# Side-chain replacements in a minibinder against a peptidoglycan binding-like domain

The surface covered by the binder consisted mostly of loops, with a small contribution from helices. It offered exposed tyrosines, a tryptophan, a leucine and prolines, along with accessible backbone groups and a positively charged patch of lysine and arginine. It belonged to a peptidoglycan binding-like domain-containing protein from an unclassified member of the Parcubacteria group.

Target sequence: MGESICTDEYLKEYIKYGRKNNPEEVTKLQEFLNNYMGEALPLTGFYGQLTREAVNRFQVRYSDEVLVPWLPYGLQSATTPTGYVYKTTKRWINMLVCSVLNLPIPPLP

Starting binder, 82 residues: SERERRIRREVEELLRQLLNGRITPIQFFMSALDIIEKNGLSKSEARSLFRSYFERALRYFARRNPRNYRYFRQYLRLLFGE

Folding the sequences together gives this model.
Amino acid sequence: MGESICTDEYLKEYIKYGRKNNPEEVTKLQEFLNNYMGEALPLTGFYGQLTREAVNRFQVRYSDEVLVPWLPYGLQSATTPTGYVYKTTKRWINMLVCSVLNLPIPPLP
Amino acid sequence: SERERRIRREVEELLRQLLNGRITPIQFFMSALDIIEKNGLSKSEARSLFRSYFERALRYFARRNPRNYRYFRQYLRLLFGE
């Protein structure tokens, strides 16, 4: 039974290409990208090239929230995606899924 | 230990990818931070396991890429107090 008000983070782990990711977390990421960005990802639980490209598009679309905070740390530009669902990307996804969460911008780096 | 050896192999592969241009400085840095957090490494453990790899990147960029060199100087300060 779902409530209209969510109380927990949708993604609980960081996700990146080339690591052993939790398949449940990757499936949730794929569902998110399909639902919120109109992607057509297979729900494989595997973080492959198609999922990475979709994450890149998400990051560029939400650059102000996700990429700009990294400019001081070697990100080439505000439109250069990382492909890593890390501190700022994970936070923003969780806030988009659950708008009542008031997640602070995590301390960077 | 087996944990330390696994982490060192992981960071060595990240360094190879960085120097081959397959990942960027920020991707290398994020990956290192993730390893530190995921394994619950103290500051001294992170220094022991990671510092030489960051210094190798620093030396590689010193005459090749002044911008990347400055980022790696910053990374050393942020992670190791240098």

Every structure here was predicted, and every binding outcome was inferred from those structures without any measurement.

In the starting model, the binder's helix 2 supplied most of the interface. Its Ile26 and Met30 lay against the target's Trp70 and nearby loops, its Phe29 and Leu33 met target Pro109, and its Ser31 and Asp34 faced target Lys16 and Arg19. Binder helix 4 ran alongside target Tyr73 and Gly74. Each round made one replacement in the parent sequence, meaning the best design up to that point, and was judged against it.

## Round 1: Y75M

In this binder, Y75M was predicted to reduce binding. Tyr75, on binder helix 4, had formed a hydrogen bond to the backbone of target Tyr73, whereas methionine only grazed Tyr73 and Gly74. Binder Ile26 also lost contact with target Tyr73 and Leu75, and binder Ser31 lost its bond to target Lys16, although new contacts appeared around the basic patch. Methionine has no hydroxyl to offer a backbone, but the wider rearrangement may have mattered as much.

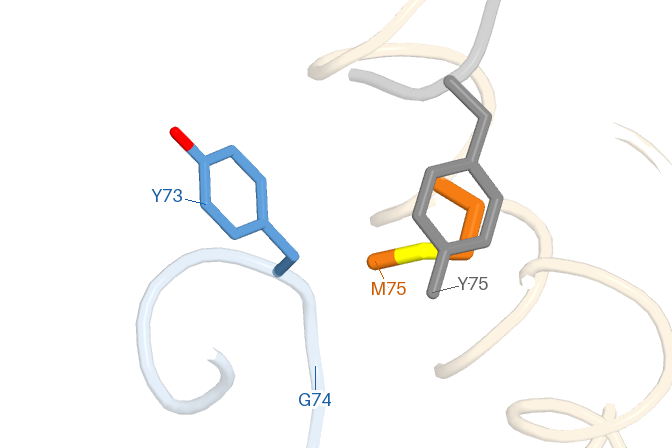
Y75M beside target Tyr73 and Gly74, with the old side chain in gray, the new one in orange and target residues in blue. Here and below, any dashes link polar atoms that lie close in one sampled model; only those that persist from model to model count as bonds in the text.

## Round 2: S31W

Given S31W, the binder was expected to bind the target about as well as before. On helix 2, Ser31 gave up its hydrogen bond to target Lys16, and the tryptophan spread over target Lys16, Gly18 and Arg19. An indole ring can rest against the long side chains of basic residues, which plausibly offset the lost bond. The parent sequence was kept.

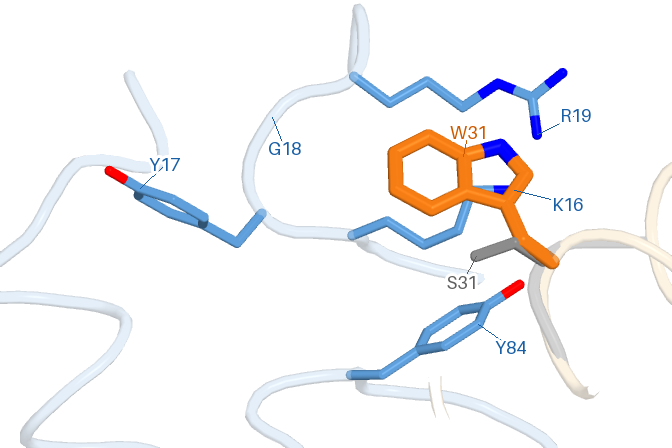
S31W with target Lys16, Tyr17, Gly18, Arg19 and Tyr84.

## Round 3: K38D

Once K38D was introduced, the modelled binder held the target more loosely. Lys38, on helix 2, had sat close to the like charge of target Arg19, but the short aspartate made no lasting contact with the target. Binder Glu37 gained a salt bridge to target Lys87, while binder Ser31 lost its bond to target Lys16. Reversing the charge thus created no ion pair with Arg19, perhaps because aspartate could not reach it.

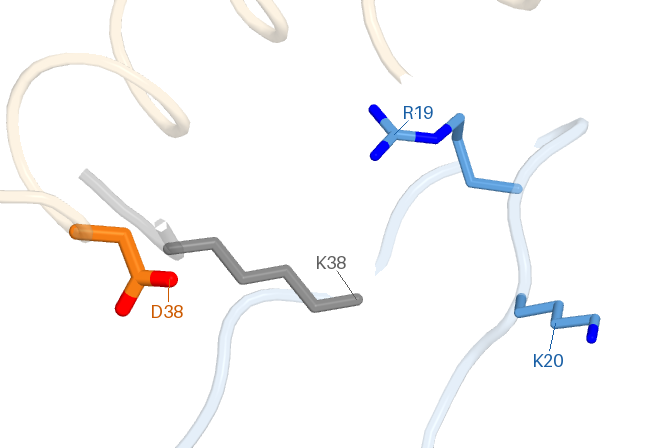
K38D near target Arg19 and Lys20.

## Round 4: F29M

In this binder, F29M left predicted binding essentially unaltered. Methionine rested on target Pro109 as the helix 2 phenylalanine had, suggesting that a flexible nonpolar chain could stand in for the ring. Contacts from binder Ile26 to target Leu75 and from binder Ser31 to target Lys16 disappeared at no evident cost. The replacement was not retained.

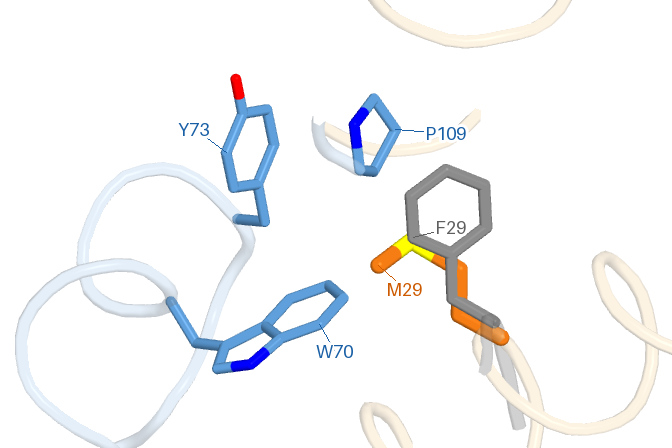
F29M with target Trp70, Tyr73 and Pro109.

## Round 5: K38M

With K38M, the binder was predicted to bind no differently. Methionine removed the like charge on helix 2 and lay against target Arg19. On binder helix 4, Tyr71 and Gln74 gained contacts with target Gln76 and Tyr73, respectively, but binder Ile26 lost its contact with Tyr73 and binder Tyr75 its backbone hydrogen bond. Gains and losses may have cancelled. Together with K38D, this suggested that repulsion at position 38 was no major handicap, and lysine stayed.

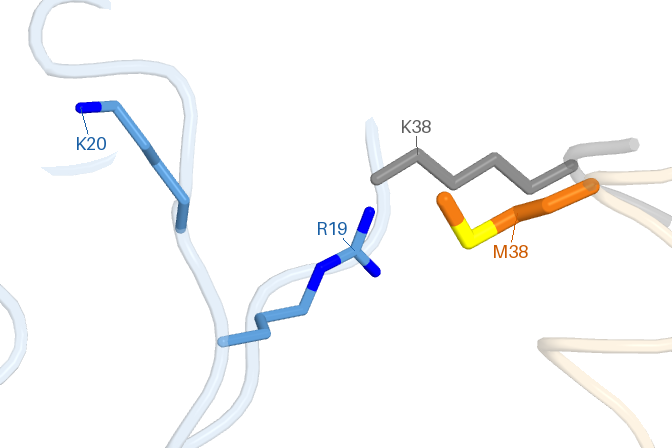
K38M near target Arg19 and Lys20.

## Round 6: I26K

Once it carried I26K, the binder was predicted to bind far more loosely. Ile26, on helix 2, had nestled among target Trp70, Tyr73, Gly74 and Leu75. The variant could not be placed reliably on the target, so its contacts were unknown. A likely cause was the cost of stripping water from a charged amine in a largely nonpolar site.

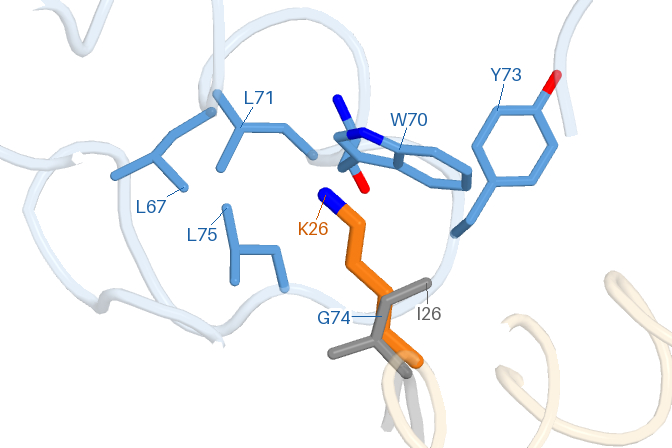
I26K laid onto the parent's pose, among target residues including Trp70, Tyr73, Gly74 and Leu75.

## Round 7: I26T

In this binder, I26T sharply reduced computed binding. Again, no trustworthy arrangement of the complex emerged. Threonine keeps the beta branch of isoleucine but is smaller and carries a hydroxyl. Avoiding a charge was therefore not enough, and the site beside target Trp70 and Leu75 appeared to need a well-fitted hydrocarbon side chain.

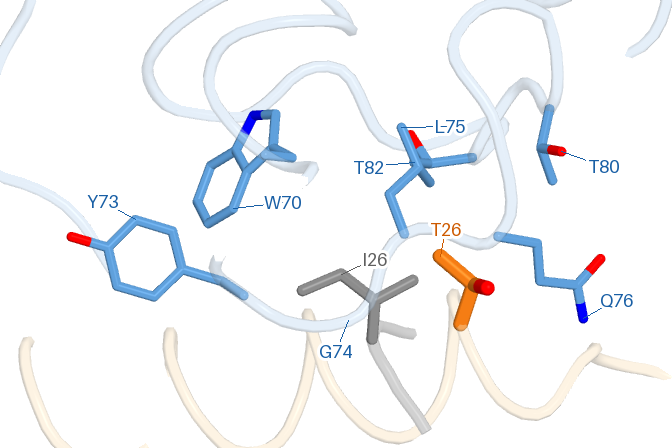
I26T with nearby target residues including Trp70, Tyr73, Leu75 and Thr82.

## Round 8: D34E

Given D34E, the binder was expected to bind the target far better. Asp34, on helix 2, had formed a salt bridge with target Arg19. Glutamate preserved that bridge, leaned against target Tyr14 and Tyr86, and added a hydrogen bond to target Tyr84 and a backbone hydrogen bond with Tyr86. The charge was unchanged, so the gain probably came from the extra methylene, which let the residue reach the tyrosines while still pairing with the arginine. This variant became the parent sequence.

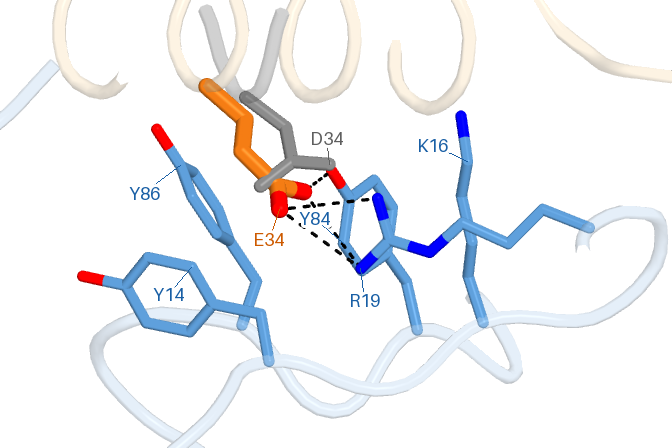
D34E among target Tyr14, Lys16, Arg19, Tyr84 and Tyr86.

## Round 9: L33F

Once L33F was added to the new parent, the modelled binder held the target much more loosely. Leu33, on helix 2, had touched target Pro109. Phenylalanine kept that contact and extended to target Lys87, which also formed a salt bridge with binder Glu37. These added contacts did not explain the loss, though the rigid, larger ring may have fitted poorly.

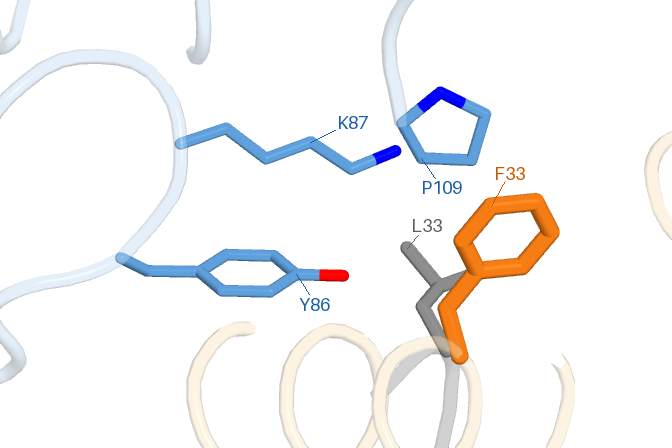
L33F beside target Tyr86, Lys87 and Pro109.

## Round 10: Y71N

In this binder, Y71N boosted predicted binding. Tyr71, on helix 4, had lain against target Gly74, which the smaller asparagine scarcely brushed. No new interaction accounted for the improvement. One possibility was that removing a bulky ring let the helix settle more comfortably beside the target loop. The replacement was carried forward, giving a parent sequence with both D34E and Y71N.

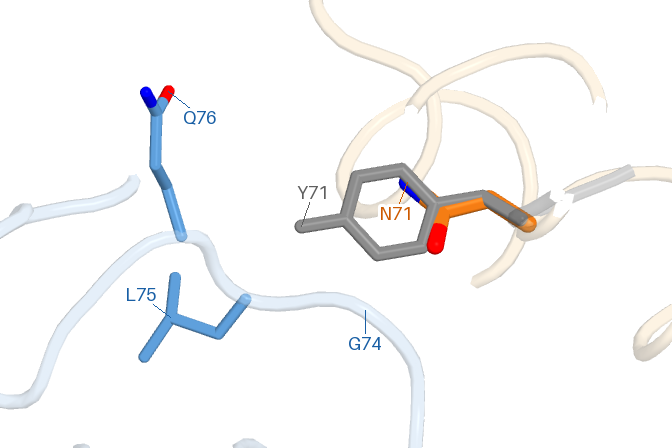
Y71N next to target Gly74, Leu75 and Gln76.

## Round 11: L78I

With L78I, the binder was expected to bind much as its parent did. Leu78, on helix 4, had rested against target Tyr73, and isoleucine did the same while also reaching target Pro109. The two isomers have similar volume and hydrophobicity, which seemed to matter more here than the position of the branch. Leucine was retained.

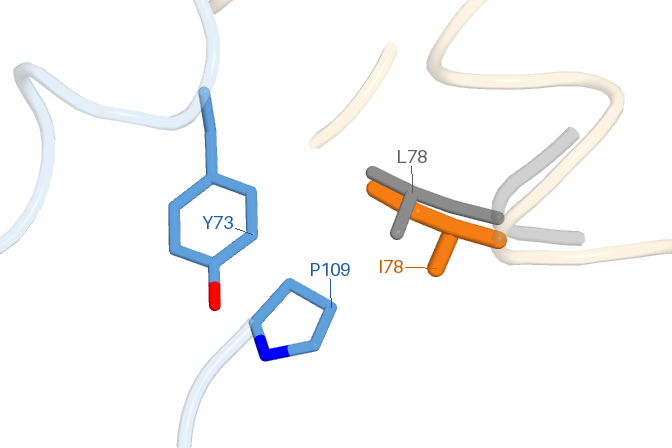
L78I with target Tyr73 and Pro109.

## Round 12: L78K

Once L78K was made, the binder was predicted to hold the target far more weakly. Lysine still touched target Tyr73. Elsewhere, binder Leu33 gained contact with target Tyr86, and binder Ile26 parted from target Leu75. Since isoleucine had been tolerated, the likely problem was a charge placed where a nonpolar side chain had covered an aromatic ring. A contact can persist in a model even when its chemistry has become less suitable.

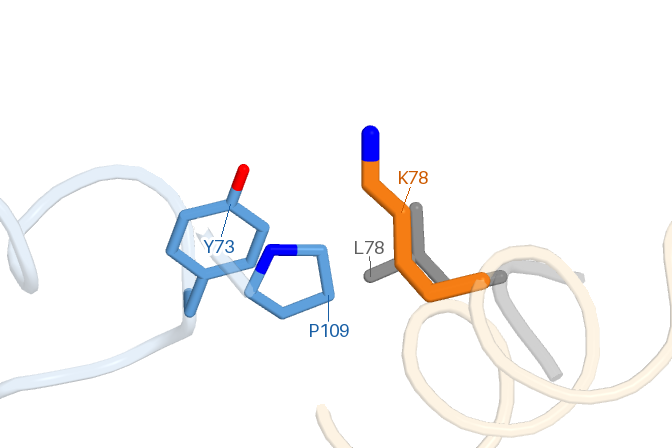
L78K with target Tyr73 and Pro109.

## Round 13: Q17R

In this binder, Q17R did not appreciably alter computed binding. Gln17, on helix 1, had made no persistent contact with the target. The longer arginine reached target Gly18 and hydrogen-bonded to its backbone. At the rim of an interface, such a bond competes with water and restrains a flexible side chain, which may explain why it brought no net benefit. The parent sequence stood.

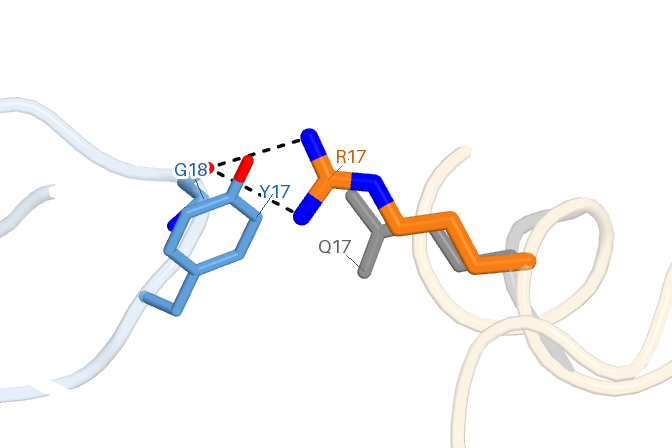
Q17R near target Tyr17 and Gly18.

## Round 14: I26Y

Given I26Y, the binder was expected to bind the target far worse. In the current parent, Ile26 sat against target Tyr73 and Leu75, but with tyrosine there the prediction settled on no dependable binding mode. The long, flat ring and its hydroxyl probably could not be accommodated. Aromatic neighbors on the target were evidently no guarantee that an aromatic residue would fit.

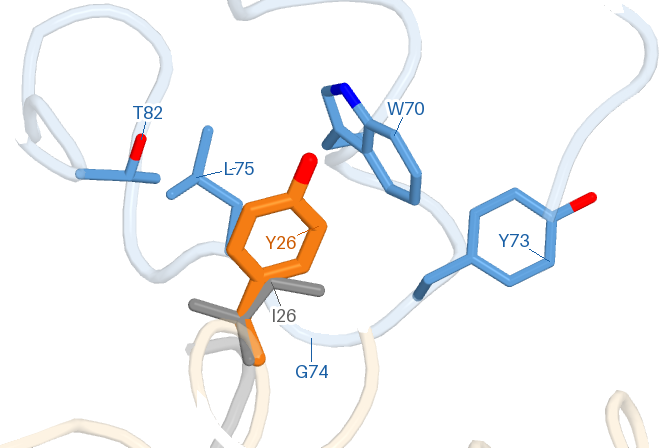
I26Y superimposed on the parent's pose, with target Trp70, Tyr73, Gly74, Leu75 and Thr82.

## Round 15: Q17I

Once it carried Q17I, the modelled binder bound more loosely. Neither glutamine nor isoleucine engaged the target consistently from this helix 1 position, so the effect was presumably indirect. Target Lys16 lost its hydrogen bond with binder Ser31 and formed a salt bridge with binder Glu34. Since arginine had been tolerated, this peripheral site may have suited long polar side chains better than a branched nonpolar one.

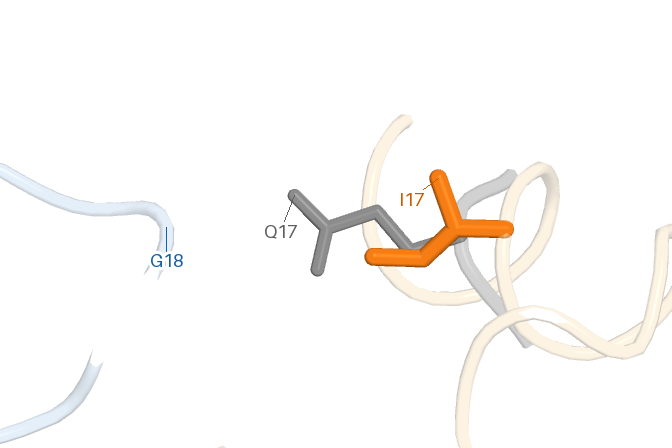
Q17I near target Gly18.

## Round 16: S31W

In this binder, which now contained D34E and Y71N, S31W greatly reduced predicted binding. Tryptophan again replaced the hydrogen bond to target Lys16, this time lying against target Lys16, Arg19 and Tyr84. Binder Glu34 gained a salt bridge to Lys16, and binder Ile26 lost touch with target Leu75.

The same replacement had been neutral in round 2. Target Arg19 and Tyr84 were now both partners of binder Glu34, so the indole may have crowded that arrangement, although a role for Y71N could not be excluded. Tolerance in one parent did not transfer to another.

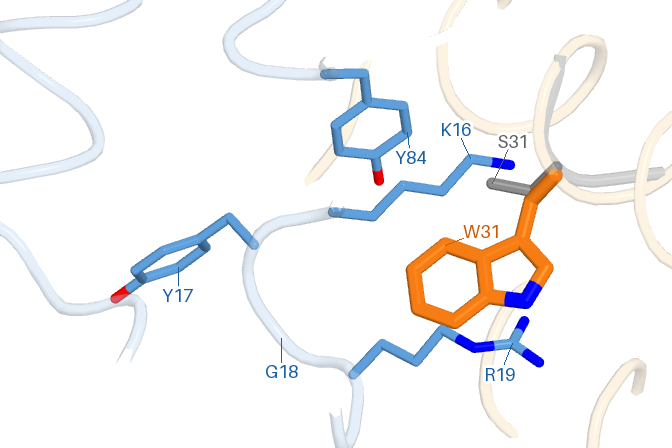
S31W in the binder carrying D34E and Y71N, with target residues including Lys16, Arg19 and Tyr84.

## Round 17: R67Y

With R67Y, the binder was predicted to bind about as well as before. Arg67, on helix 4, had lain along target Gln76 and hydrogen-bonded to its backbone, whereas tyrosine made only glancing contact. As with Q17R, a backbone bond from a flexible arginine seemed to be worth little. The parent sequence kept Arg67.

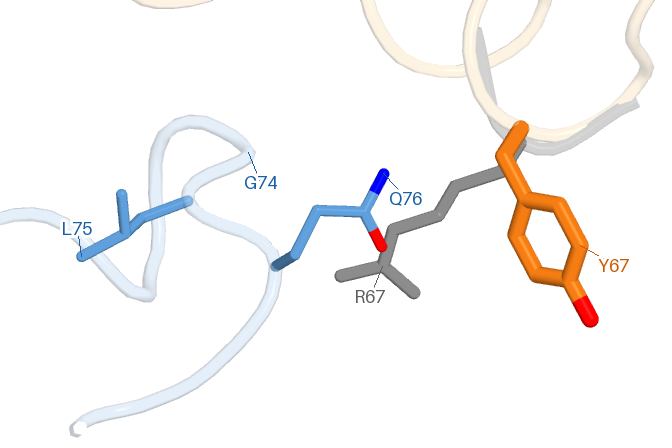
R67Y beside target Gly74, Leu75 and Gln76.

## Round 18: E37M

Once E37M was introduced, the binder's computed hold on the target became far looser. Glu37, on helix 2, had only skimmed target Tyr14 and Lys87. Methionine settled against Tyr14, while binder Ile26 lost contact with target Leu75. These changes did not readily explain so large a drop. Glutamate may have contributed through longer-range attraction to the target's basic residues, which a neutral side chain could not supply.

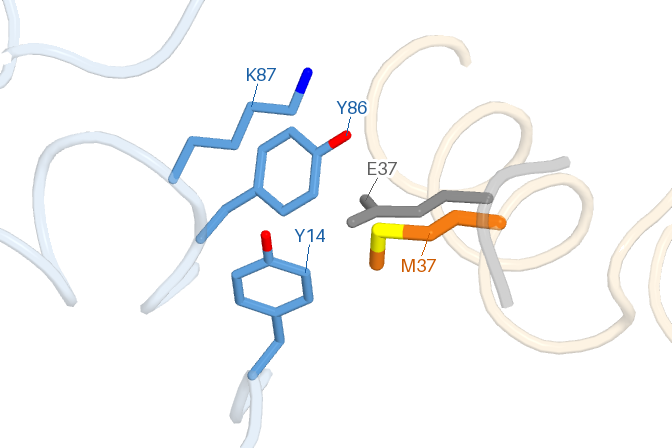
E37M with target Tyr14, Tyr86 and Lys87.

## The resulting design: D34E and Y71N

The best design overall carried D34E and Y71N. It was predicted to bind far better than the starting binder, and its interface was modelled with confidence.

Final sequence: SERERRIRREVEELLRQLLNGRITPIQFFMSALEIIEKNGLSKSEARSLFRSYFERALRYFARRNPRNYRNFRQYLRLLFGE

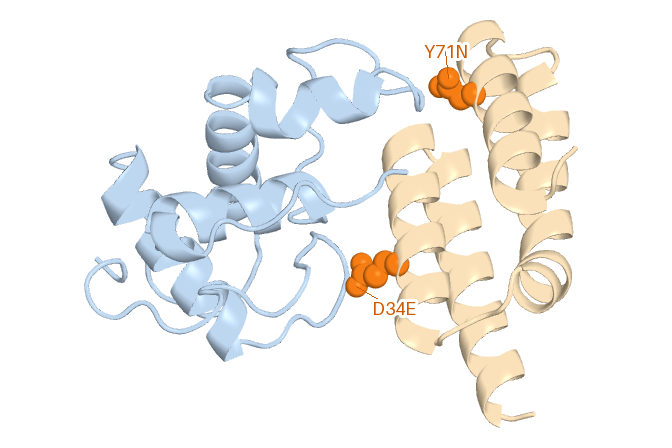
The whole final complex, with the target in pale blue, the binder in pale orange and the side chains changed by D34E and Y71N as orange spheres.

## What this target wanted from a binder

The predictions favored a closely fitted nonpolar face on helix 2. Binder Ile26, against target Tyr73 and Leu75, accepted none of the charged, smaller polar or aromatic replacements tried. Beside target Pro109, binder position 33 strongly preferred leucine to phenylalanine, while position 29 took phenylalanine or methionine. Binder Met30, against target Trp70, Tyr84 and Tyr86, and binder Gln27, bonded to the backbone of target Thr82, also belonged to the interface but were never varied.

Facing the basic patch, the models favored an acid with enough reach. Binder Glu34 paired with target Arg19, bonded to target Tyr84 and rested on target Tyr14. Alongside it, the binder did best with a small serine at 31, glutamate at 37, and lysine or methionine rather than aspartate at 38.

On binder helix 4, the predictions favored leucine or isoleucine at 78 against target Tyr73, tyrosine at 75 to meet that residue's backbone, and asparagine over tyrosine at 71. Backbone hydrogen bonds from binder positions 17 and 67 made little difference. The binder changes to avoid, by these predictions, were lysine at 26 or 78, other departures from isoleucine at 26, bulky rings at 31 or 33 alongside Glu34, methionine at 37 or 75, and isoleucine at 17.